User: What chemical problem does this site pose for a binder?

Model: The target, a LuxR-family two-component response regulator from Bacteroidota, sets hydrophobic patches among charged side chains, many of them acidic. A binder must cover the former without stranding the latter. All structures and outcomes here are computed, not measured.

User: These are the sequences.

Target: MKAILIDDEPDCIRLLVLQLKEHCPQVQIVGQYTSSEEGLHAIRTLQPDVVFLDIEMPEMNGFTLLEKLDEISFSLIFVTAYNEFALKAFRFSALDYLLKPLDTHELQEAVQKAEKHHRVDQRQIELLKMQLQGGHFPQKIAVPGQGGVVFVELKELVVCEADSNYTKLVLTNGKTYLLSKTLRDVQQVLEERNFLRVHRQYLINLDHIKSYHKGDNAYLLMSNDITVPVAKNQKERLVQKFGWL

Starting binder, 92 residues: SSDAEARRLARLLLRSLRYESVARRIGARLYQAMREKNPEVFELRVRQVPRAIRRHARDRRLAEQAVRLVRRMAARGNVRAARRVNEILQSL

Structure prediction before any mutation:
């Protein structure tokens, strides 16, 4: 699998090279570029199978580079210092990214996904660009759905339930989505968006709490009439988030 | 002791950074860096940690204290303290 690496920080490229050589032997690095213009030219001439692309580059950022391509015929992996909060809409989509500082396990997973040659929809890239530039799209998350990606509005998401290595999203309209992500993975995306893990099996939207029932077997009644148990050690975190309990 | 140093760094990360999830990620990456056997990879990973702290800082003064402690921990090869920082942050 031929790879091109594009990042204006040489030590980020060097770390990625060393990690790919040690942990991803199926990857053949055919080019390394600290200039987005040289990287763009190399994509056109070398026709890579996968591109590792930094978003924040001087003069021509990663999105501008992608706009200059007629189509994205390669697997795309963003490598970025953007915080998880800015990228959360796409954490569950087919669009892949790696956060700096680089993690070996996440790199291996991203490479394995890239081997399946997932197509990248230009609309997904445009929506990510709008979110990072402060557009009016930050209240949705992208999840796998029938025939592609579904955008779920966070205001419609009531509770996330653990189901072994899967997470079930339960919406206000009774619809559900099953993610091949652990509840901990989902928690990391949603914890800054008014969600709280109140039990090892439940992550809830604080905006959808109807009532809290104290006692030895404390529980929440949610807006969709689901009852959610509250673990004893999570009571203080719940009070901190509300400021009224 | 390594435990006292770890608790201090964990508190600095939680107070200086905008999000708890970022503090947890940084703690995990620091521990990964400190376990690295290849000296070049160790140096490259350790350099990314201060950059991430500064990039996500809400309080610059506390963030610089965290950076200095990370660099001291790395210079001493204090893997025990880095492991403990990660354990503290993951338990939240």
């Amino acid at each position: 699998m031929k790879a091109i690496l594009i990042d204006d920080e040489p030590d980020c490229i060097r770390l990625l090279v060393l990690q790919l050589k040690e942990h991803c032997p199926q990857v053949q690095i055919v080019g390394q570029y600290t200039s987005s213009e040289e990287g763009l030219h190399a994509i056109r001439t070398l026709q890579p199978d996968v591109v590792f692309l930094d978003i924040e580059m001087p003069e021509m950022n990663g999105f501008t580079l992608l706009e200059k391509l007629d189509e994205i015929s390669f697997s795309l992996i963003f490598v970025t210092a953007y915080n998880e909060f800015a990228l959360k809409a796409f954490r569950f989509s087919a669009l892949d990214y790696l956060l700096k500082p680089l993690d070996t396990h996440e790199l291996q997973e991203a490479v394995q996904k890239a081997e399946k040659h997932h197509r990248v929809d230009q609309r997904q890239i445009e929506l990510l660009k709008m979110q990072l530039q402060g557009g009016h799209f930050p209240q949705k998350i992208a999840v796998p759905g029938q025939g592609g990606v579904v955008f779920v509005e966070l205001k419609e998401l009531v509770v996330c339930e653990a189901d072994s290595n899967y997470t079930k999203l339960v919406l206000t309209n009774g619809k559900t989505y099953l993610l091949s992500k652990t509840l901990r993975d989902v928690q990391q995306v949603l914890e800054e968006r008014n969600f709280l893990r109140v039990h090892r099996q439940y992550l809830i939207n604080l905006d959808h709490i109807k009532s809290y029932h104290k006692g030895d077997n404390a529980y929440l009644l949610m807006s969709n009439d689901i009852t959610v148990p509250v673990a004893k050690n999570q009571k203080e975190r719940l009070v901190q988030k509300f400021g009224w309990l | 002791s390594s435990d006292a140093e770890a608790r201090r760094l964990a508190r600095l990360l939680l107070r200086s950074l905008r999000y708890e999830s970022v503090a947890r990620r940084i703690g995990a990456r620091l521990y990964q860096a400190m376990r690295e056997k290849n000296p070049e990879v160790f140096e490259l990973r350790v350099r990314q940690v201060p950059r991430a702290i500064r990039r996500h800082a809400r309080d610059r003064r506390l963030a610089e204290q965290a950076v200095r402690l990370v660099r001291r921990m790395a210079a001493r090869g204090n893997v025990r303290a880095a492991r403990r920082v990660n354990e503290i942050l993951q338990s939240l």

Each candidate mutates the current lead, initially this binder. Is Q32H+E40Q predicted to make the association less stable?

Model: Yes, much less stable. On binder helix 2, H32 loses glutamine's hydrogen bonds to target D103 and T104. On helix 3, Q40 still meets target L18 but lacks the charge for a salt bridge with R14. Either loss could be responsible.

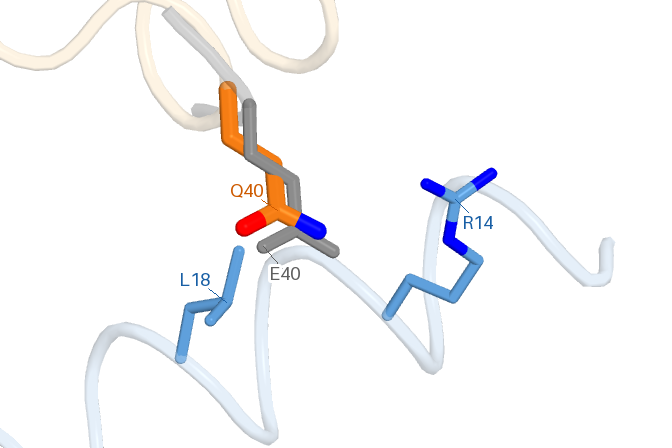
E40Q beside target R14 and L18, with the old side chain gray, the new one orange and target residues blue. In every panel, a dashed line is a polar contact in that particular model; only those that persist from model to model count as bonds in the text.

User: Is L44F+A52V expected to keep, gain or lose binding?

Model: It is likely to lose a great deal. In the lead, L44 rests against target D11, R14 and L15, and A52 against P101. Larger side chains may crowd these spots, but no reliable pose emerges to confirm that.

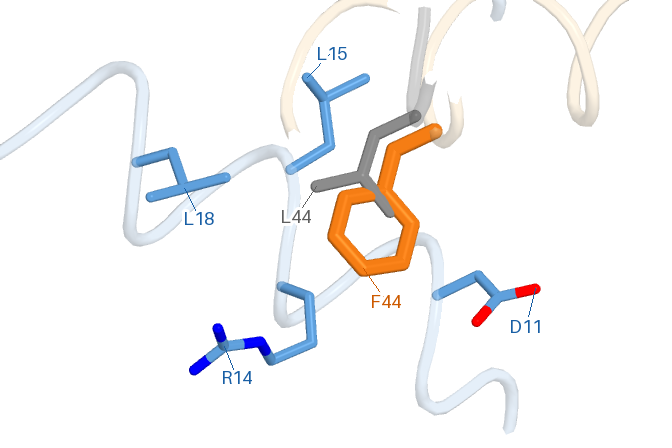
L44F with target D11, R14, L15 and L18.

User: What is the expected outcome of V22T+V41A?

Model: Probably improved binding, so this becomes the current lead. Binder position 22 makes no lasting contact either way. V41 sits against target L18, whereas A41 only grazes L15, L18 and Q19. Binder Q32 gains a hydrogen bond to target T104's backbone. The smaller alanine may let the helices settle better, though neither mutation is tested alone.

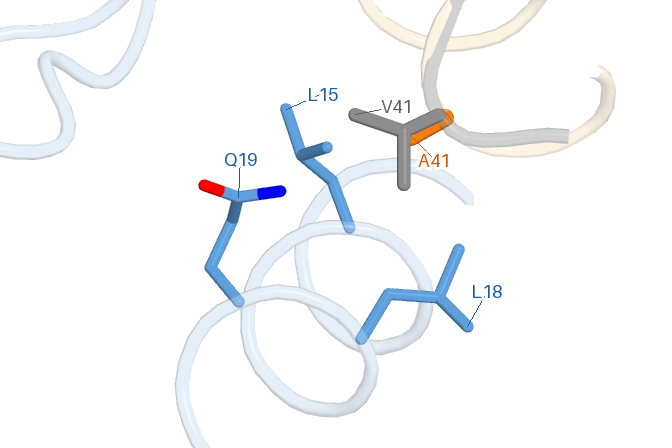
V41A near target L15, L18 and Q19, with the old binder overlaid on the new pose.

User: Would Y19L+E40M be a stronger or weaker candidate?

Model: Weaker, by prediction. In a binder loop, Y19 only brushes target N83, while L19 lies against N83, E191 and E192. M40 keeps contact with target L18 but gives up the R14 salt bridge, which the extra packing may not repay.

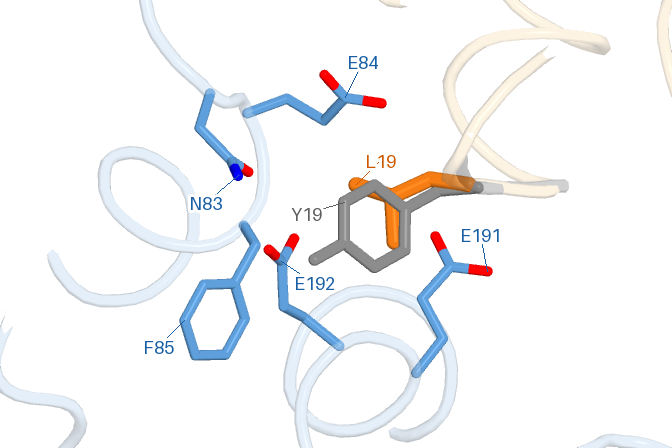
Y19L near target N83, E191 and E192, with the old binder overlaid on the new pose.

User: Does A41L+R47K reduce the predicted affinity?

Model: Yes, it seems to decrease. K47 preserves arginine's salt bridge with target D11. L41 restores packing against target L18, but binder Q32 loses its hydrogen bonds to T104. Bulk at 41 may shift the neighboring helix.

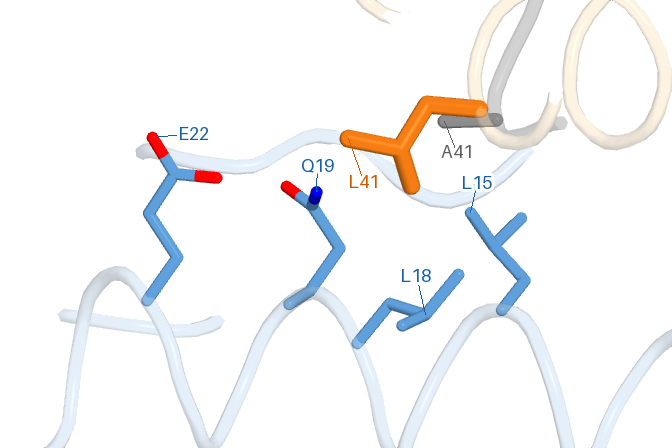
A41L near target L15, L18 and Q19, with the old binder overlaid on the new pose.

User: Which way does the modelled affinity move with Q32I+E40G?

Model: Sharply downward. Isoleucine cannot make Q32's side-chain hydrogen bonds to target D103 and T104. Glycine removes the bridge to target R14 and tends to destabilize helices. These reasons are inferred, since the pose is uncertain.

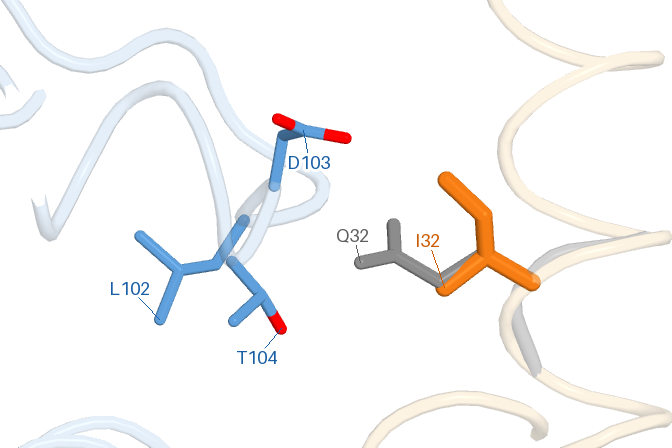
Q32I near target L102, D103 and T104, with the variant overlaid on the earlier pose.

User: Does Q48L+D59N make the modelled association less stable?

Model: No, it becomes more stable, and both mutations join the current lead. Q48, on helix 3, contacts target P101 and hydrogen-bonds to L102's backbone. L48 instead nestles against target D11 and L15, plausibly extending the hydrophobic patch beside binder L44. Loop position 59 has no steady contact before or after, though its charge change could contribute.

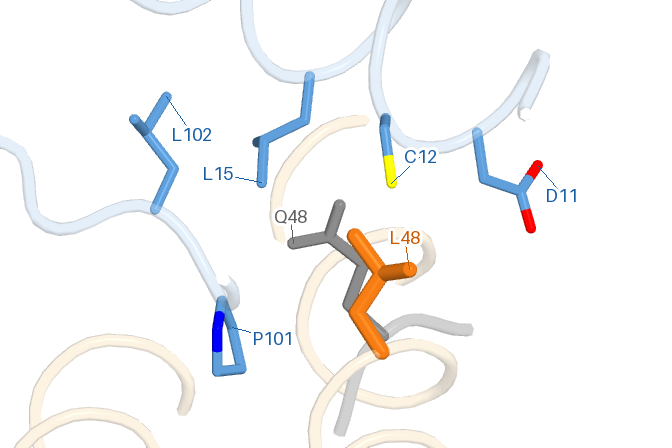
Q48L with target D11, L15, P101 and L102.

User: Should R24Y+R47Y keep, gain or lose binding?

Model: A large loss is predicted. Y24 packs against target R184, removing R24's like-charge pairing with it. Y47 touches target D11 but cannot replace the salt bridge. That lost attraction may outweigh any relief, and binder Y19 also leaves target F85.

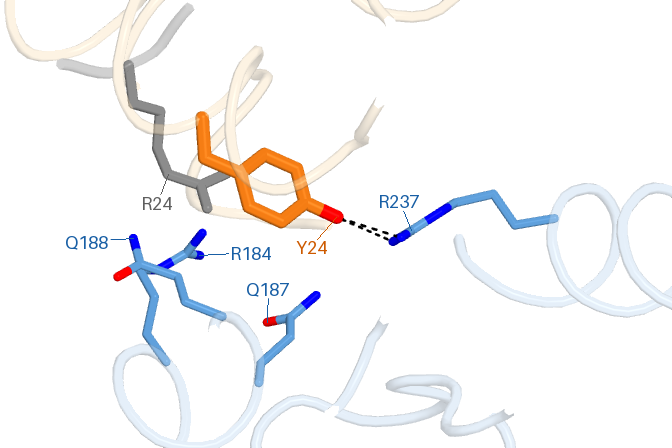
R24Y with target R184, Q187, Q188 and R237.

User: What outcome is expected for R25M+L89H?

Model: Probably unchanged binding, so the lead stays. R25, on helix 2, bridges to target E84, contacts L99 and hydrogen-bonds to K100's backbone. M25 lies against P101 instead, perhaps compensating with hydrophobic contact. On helix 5, H89 just brushes target R184, where leucine has no steady partner.

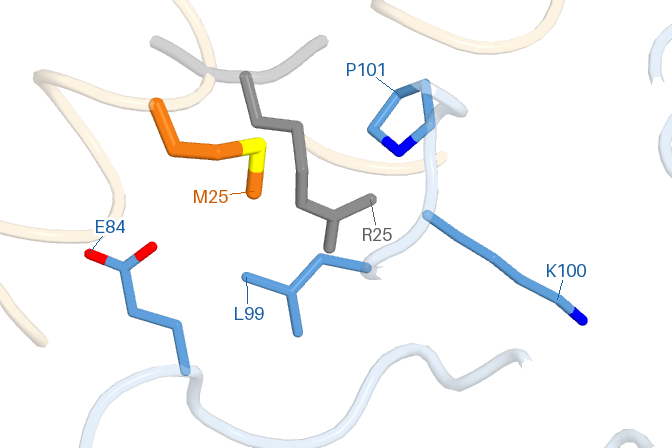
R25M with target E84, L99, K100 and P101.

User: Would R29E+E36Y bind more strongly or more weakly?

Model: Far more weakly, the prediction suggests. R29 hydrogen-bonds to target P101's backbone and bridges to D103 and E106, which would presumably repel glutamate. Y36 removes a loop charge near the similarly acidic target E22, but the pair yields no dependable pose.

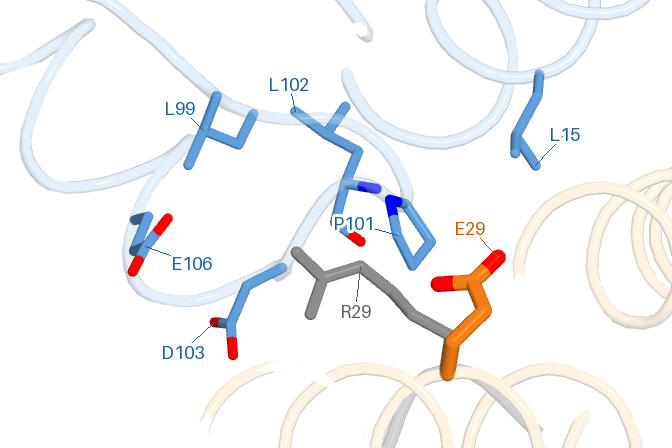
R29E with target P101, D103 and E106.

User: Does R25H+L44F reduce the computed affinity?

Model: Yes, it falls steeply. H25 retains target L99 and K100 but loses the E84 bridge. F44 adds target L18 to leucine's contacts, while binder Q32 loses its bond to L102's backbone. Since R25M also sheds the bridge in a tolerated pair, phenylalanine's bulk is the likelier cause.

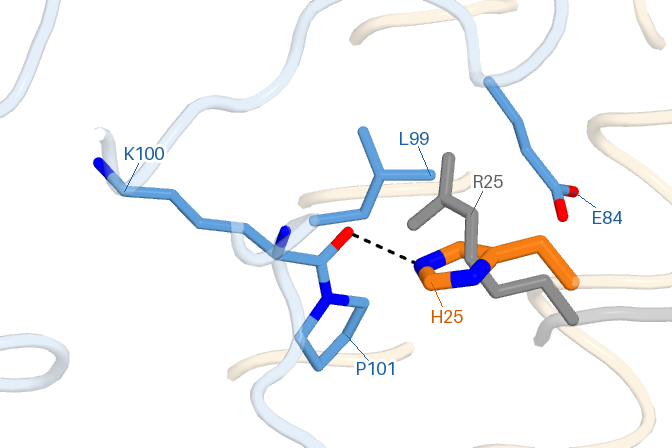
R25H with target E84, L99, K100 and P101.

User: Where does the predicted affinity go with L44K+H56D?

Model: Far downward, with no trustworthy pose. K44 would put a positive charge by target L15 and R14, where leucine fits. H56 hydrogen-bonds to target A81's backbone and touches N83, and aspartate there would add negative charge facing an acidic surface.

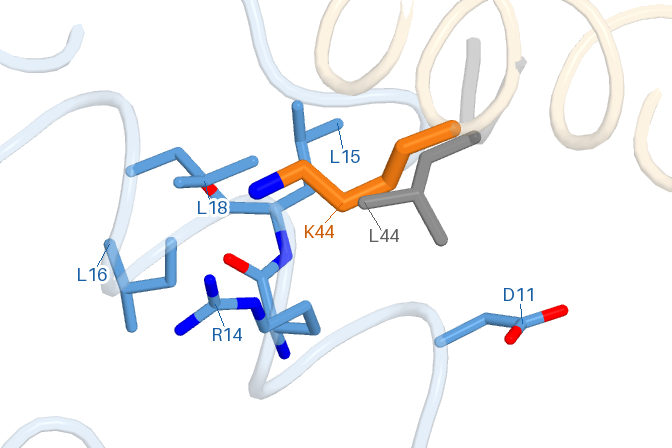
L44K near target D11, R14 and L15, with the variant overlaid on the earlier pose.

User: Is the association predicted to be less stable with Y19R+S21A?

Model: No, stability is about the same, and the lead stands. R19 keeps tyrosine's contacts with target F85 and E192, drops N83 and forms a salt bridge with E192. A21 loses serine's hydrogen bond to target K88 and its contact with Q188. Gain and loss may cancel.

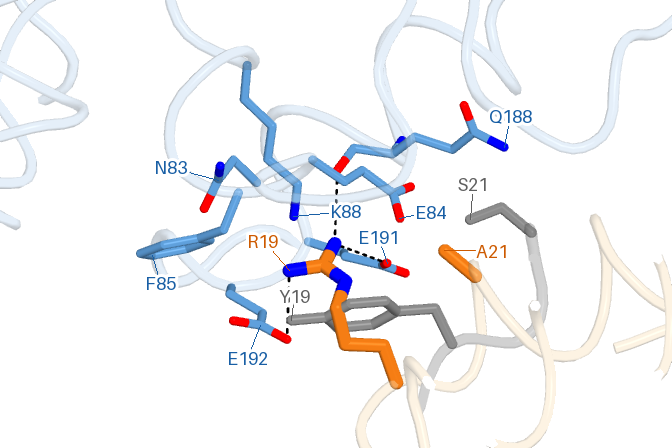
Y19R+S21A with target N83, F85, K88, Q188 and E192.

User: Is R29P+Q32W likely to keep, gain or lose binding?

Model: It is predicted to lose binding. P29 still touches target P101 but forfeits the bridges to D103 and E106, and proline may strain helix 2. W32 leans on target T104 without glutamine's hydrogen bonds. Binder R25 picks up E106, apparently too little to compensate.

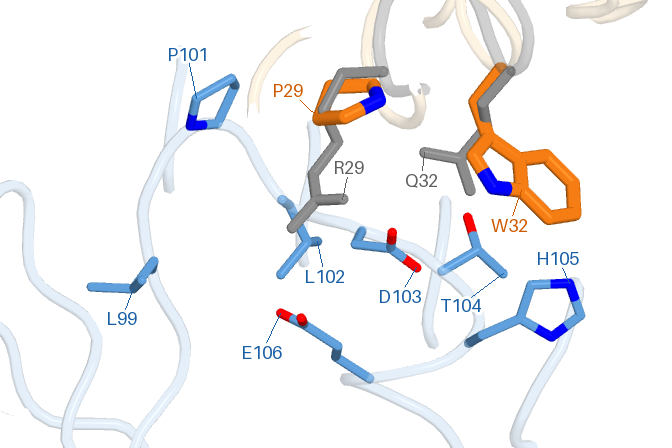
R29P+Q32W with target P101, D103, T104 and E106.

User: What is the expected outcome of R25K+A41R?

Model: Probably much diminished binding. Of arginine's partners, K25 keeps only target L99. R41 contacts target L15 and L18, hydrogen-bonds to Q19 and bridges to E22, yet binder Y19 leaves target N83 and F85. A long side chain at 41 may displace the binder despite its local gains.

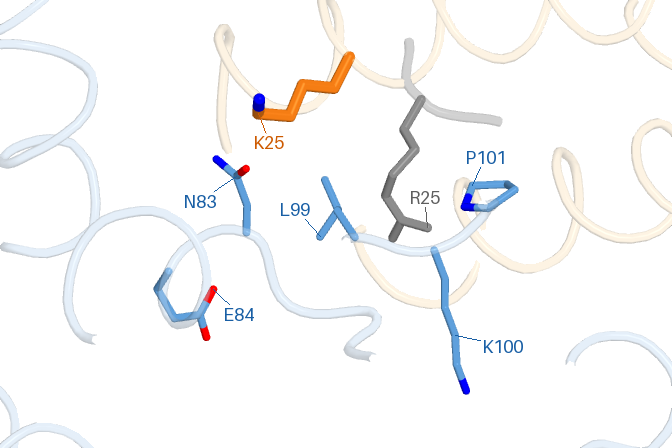
R25K with target E84, L99 and K100.

User: Would R51F+R55M be a stronger or weaker candidate?

Model: Much weaker, as modelled. Along helix 3, R51 bridges to target E9 and D11, and R55 to E56. Neither replacement holds a contact, suggesting that this acidic patch needs positive partners.

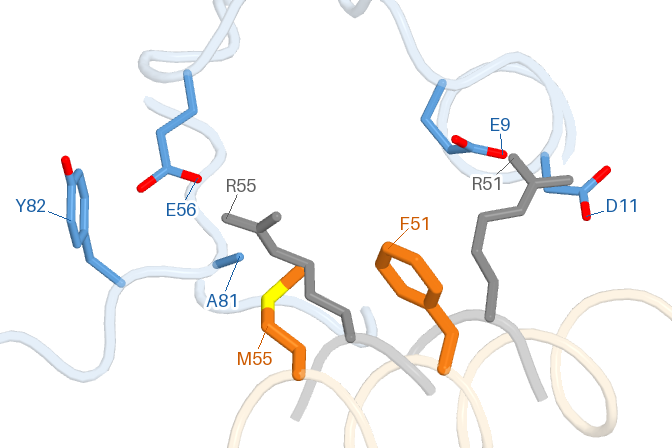
R51F+R55M with target E9, D11 and E56.

User: Which design is best overall?

Model: The one carrying V22T+V41A+Q48L+D59N, predicted to bind far better than the start, with a confidently modelled interface. In it, binder T22 also hydrogen-bonds to target E84.

Final binder: SSDAEARRLARLLLRSLRYESTARRIGARLYQAMREKNPEAFELRVRLVPRAIRRHARNRRLAEQAVRLVRRMAARGNVRAARRVNEILQSL

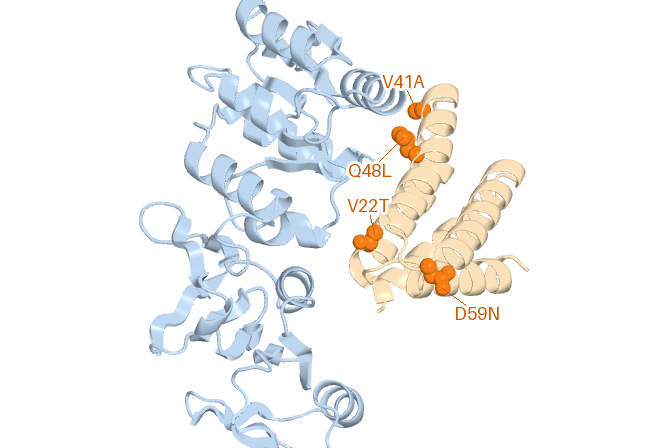
The final complex, with the target pale blue, the binder pale orange and side chains that differ from the start as orange spheres.

User: What does this target want from a binder?

Model: Every mutation comes paired, so individual preferences are inferences. On binder helix 3, the predictions favor leucines at 44 and 48 against target L15, a small residue at 41 and glutamate at 40 facing target R14. They favor arginines at 47, 51 and 55 for target E9, D11 and E56. On helix 2, they favor R29 for target D103 and E106, and Q32 for hydrogen bonds around target T104.

Binder positions 19, 21 and 25 appear to allow some substitution. The predictions argue against bulk at 41 or 44, charge at 44, an acid at 29, and trading the established salt bridges or Q32's hydrogen bonds for hydrophobic contact.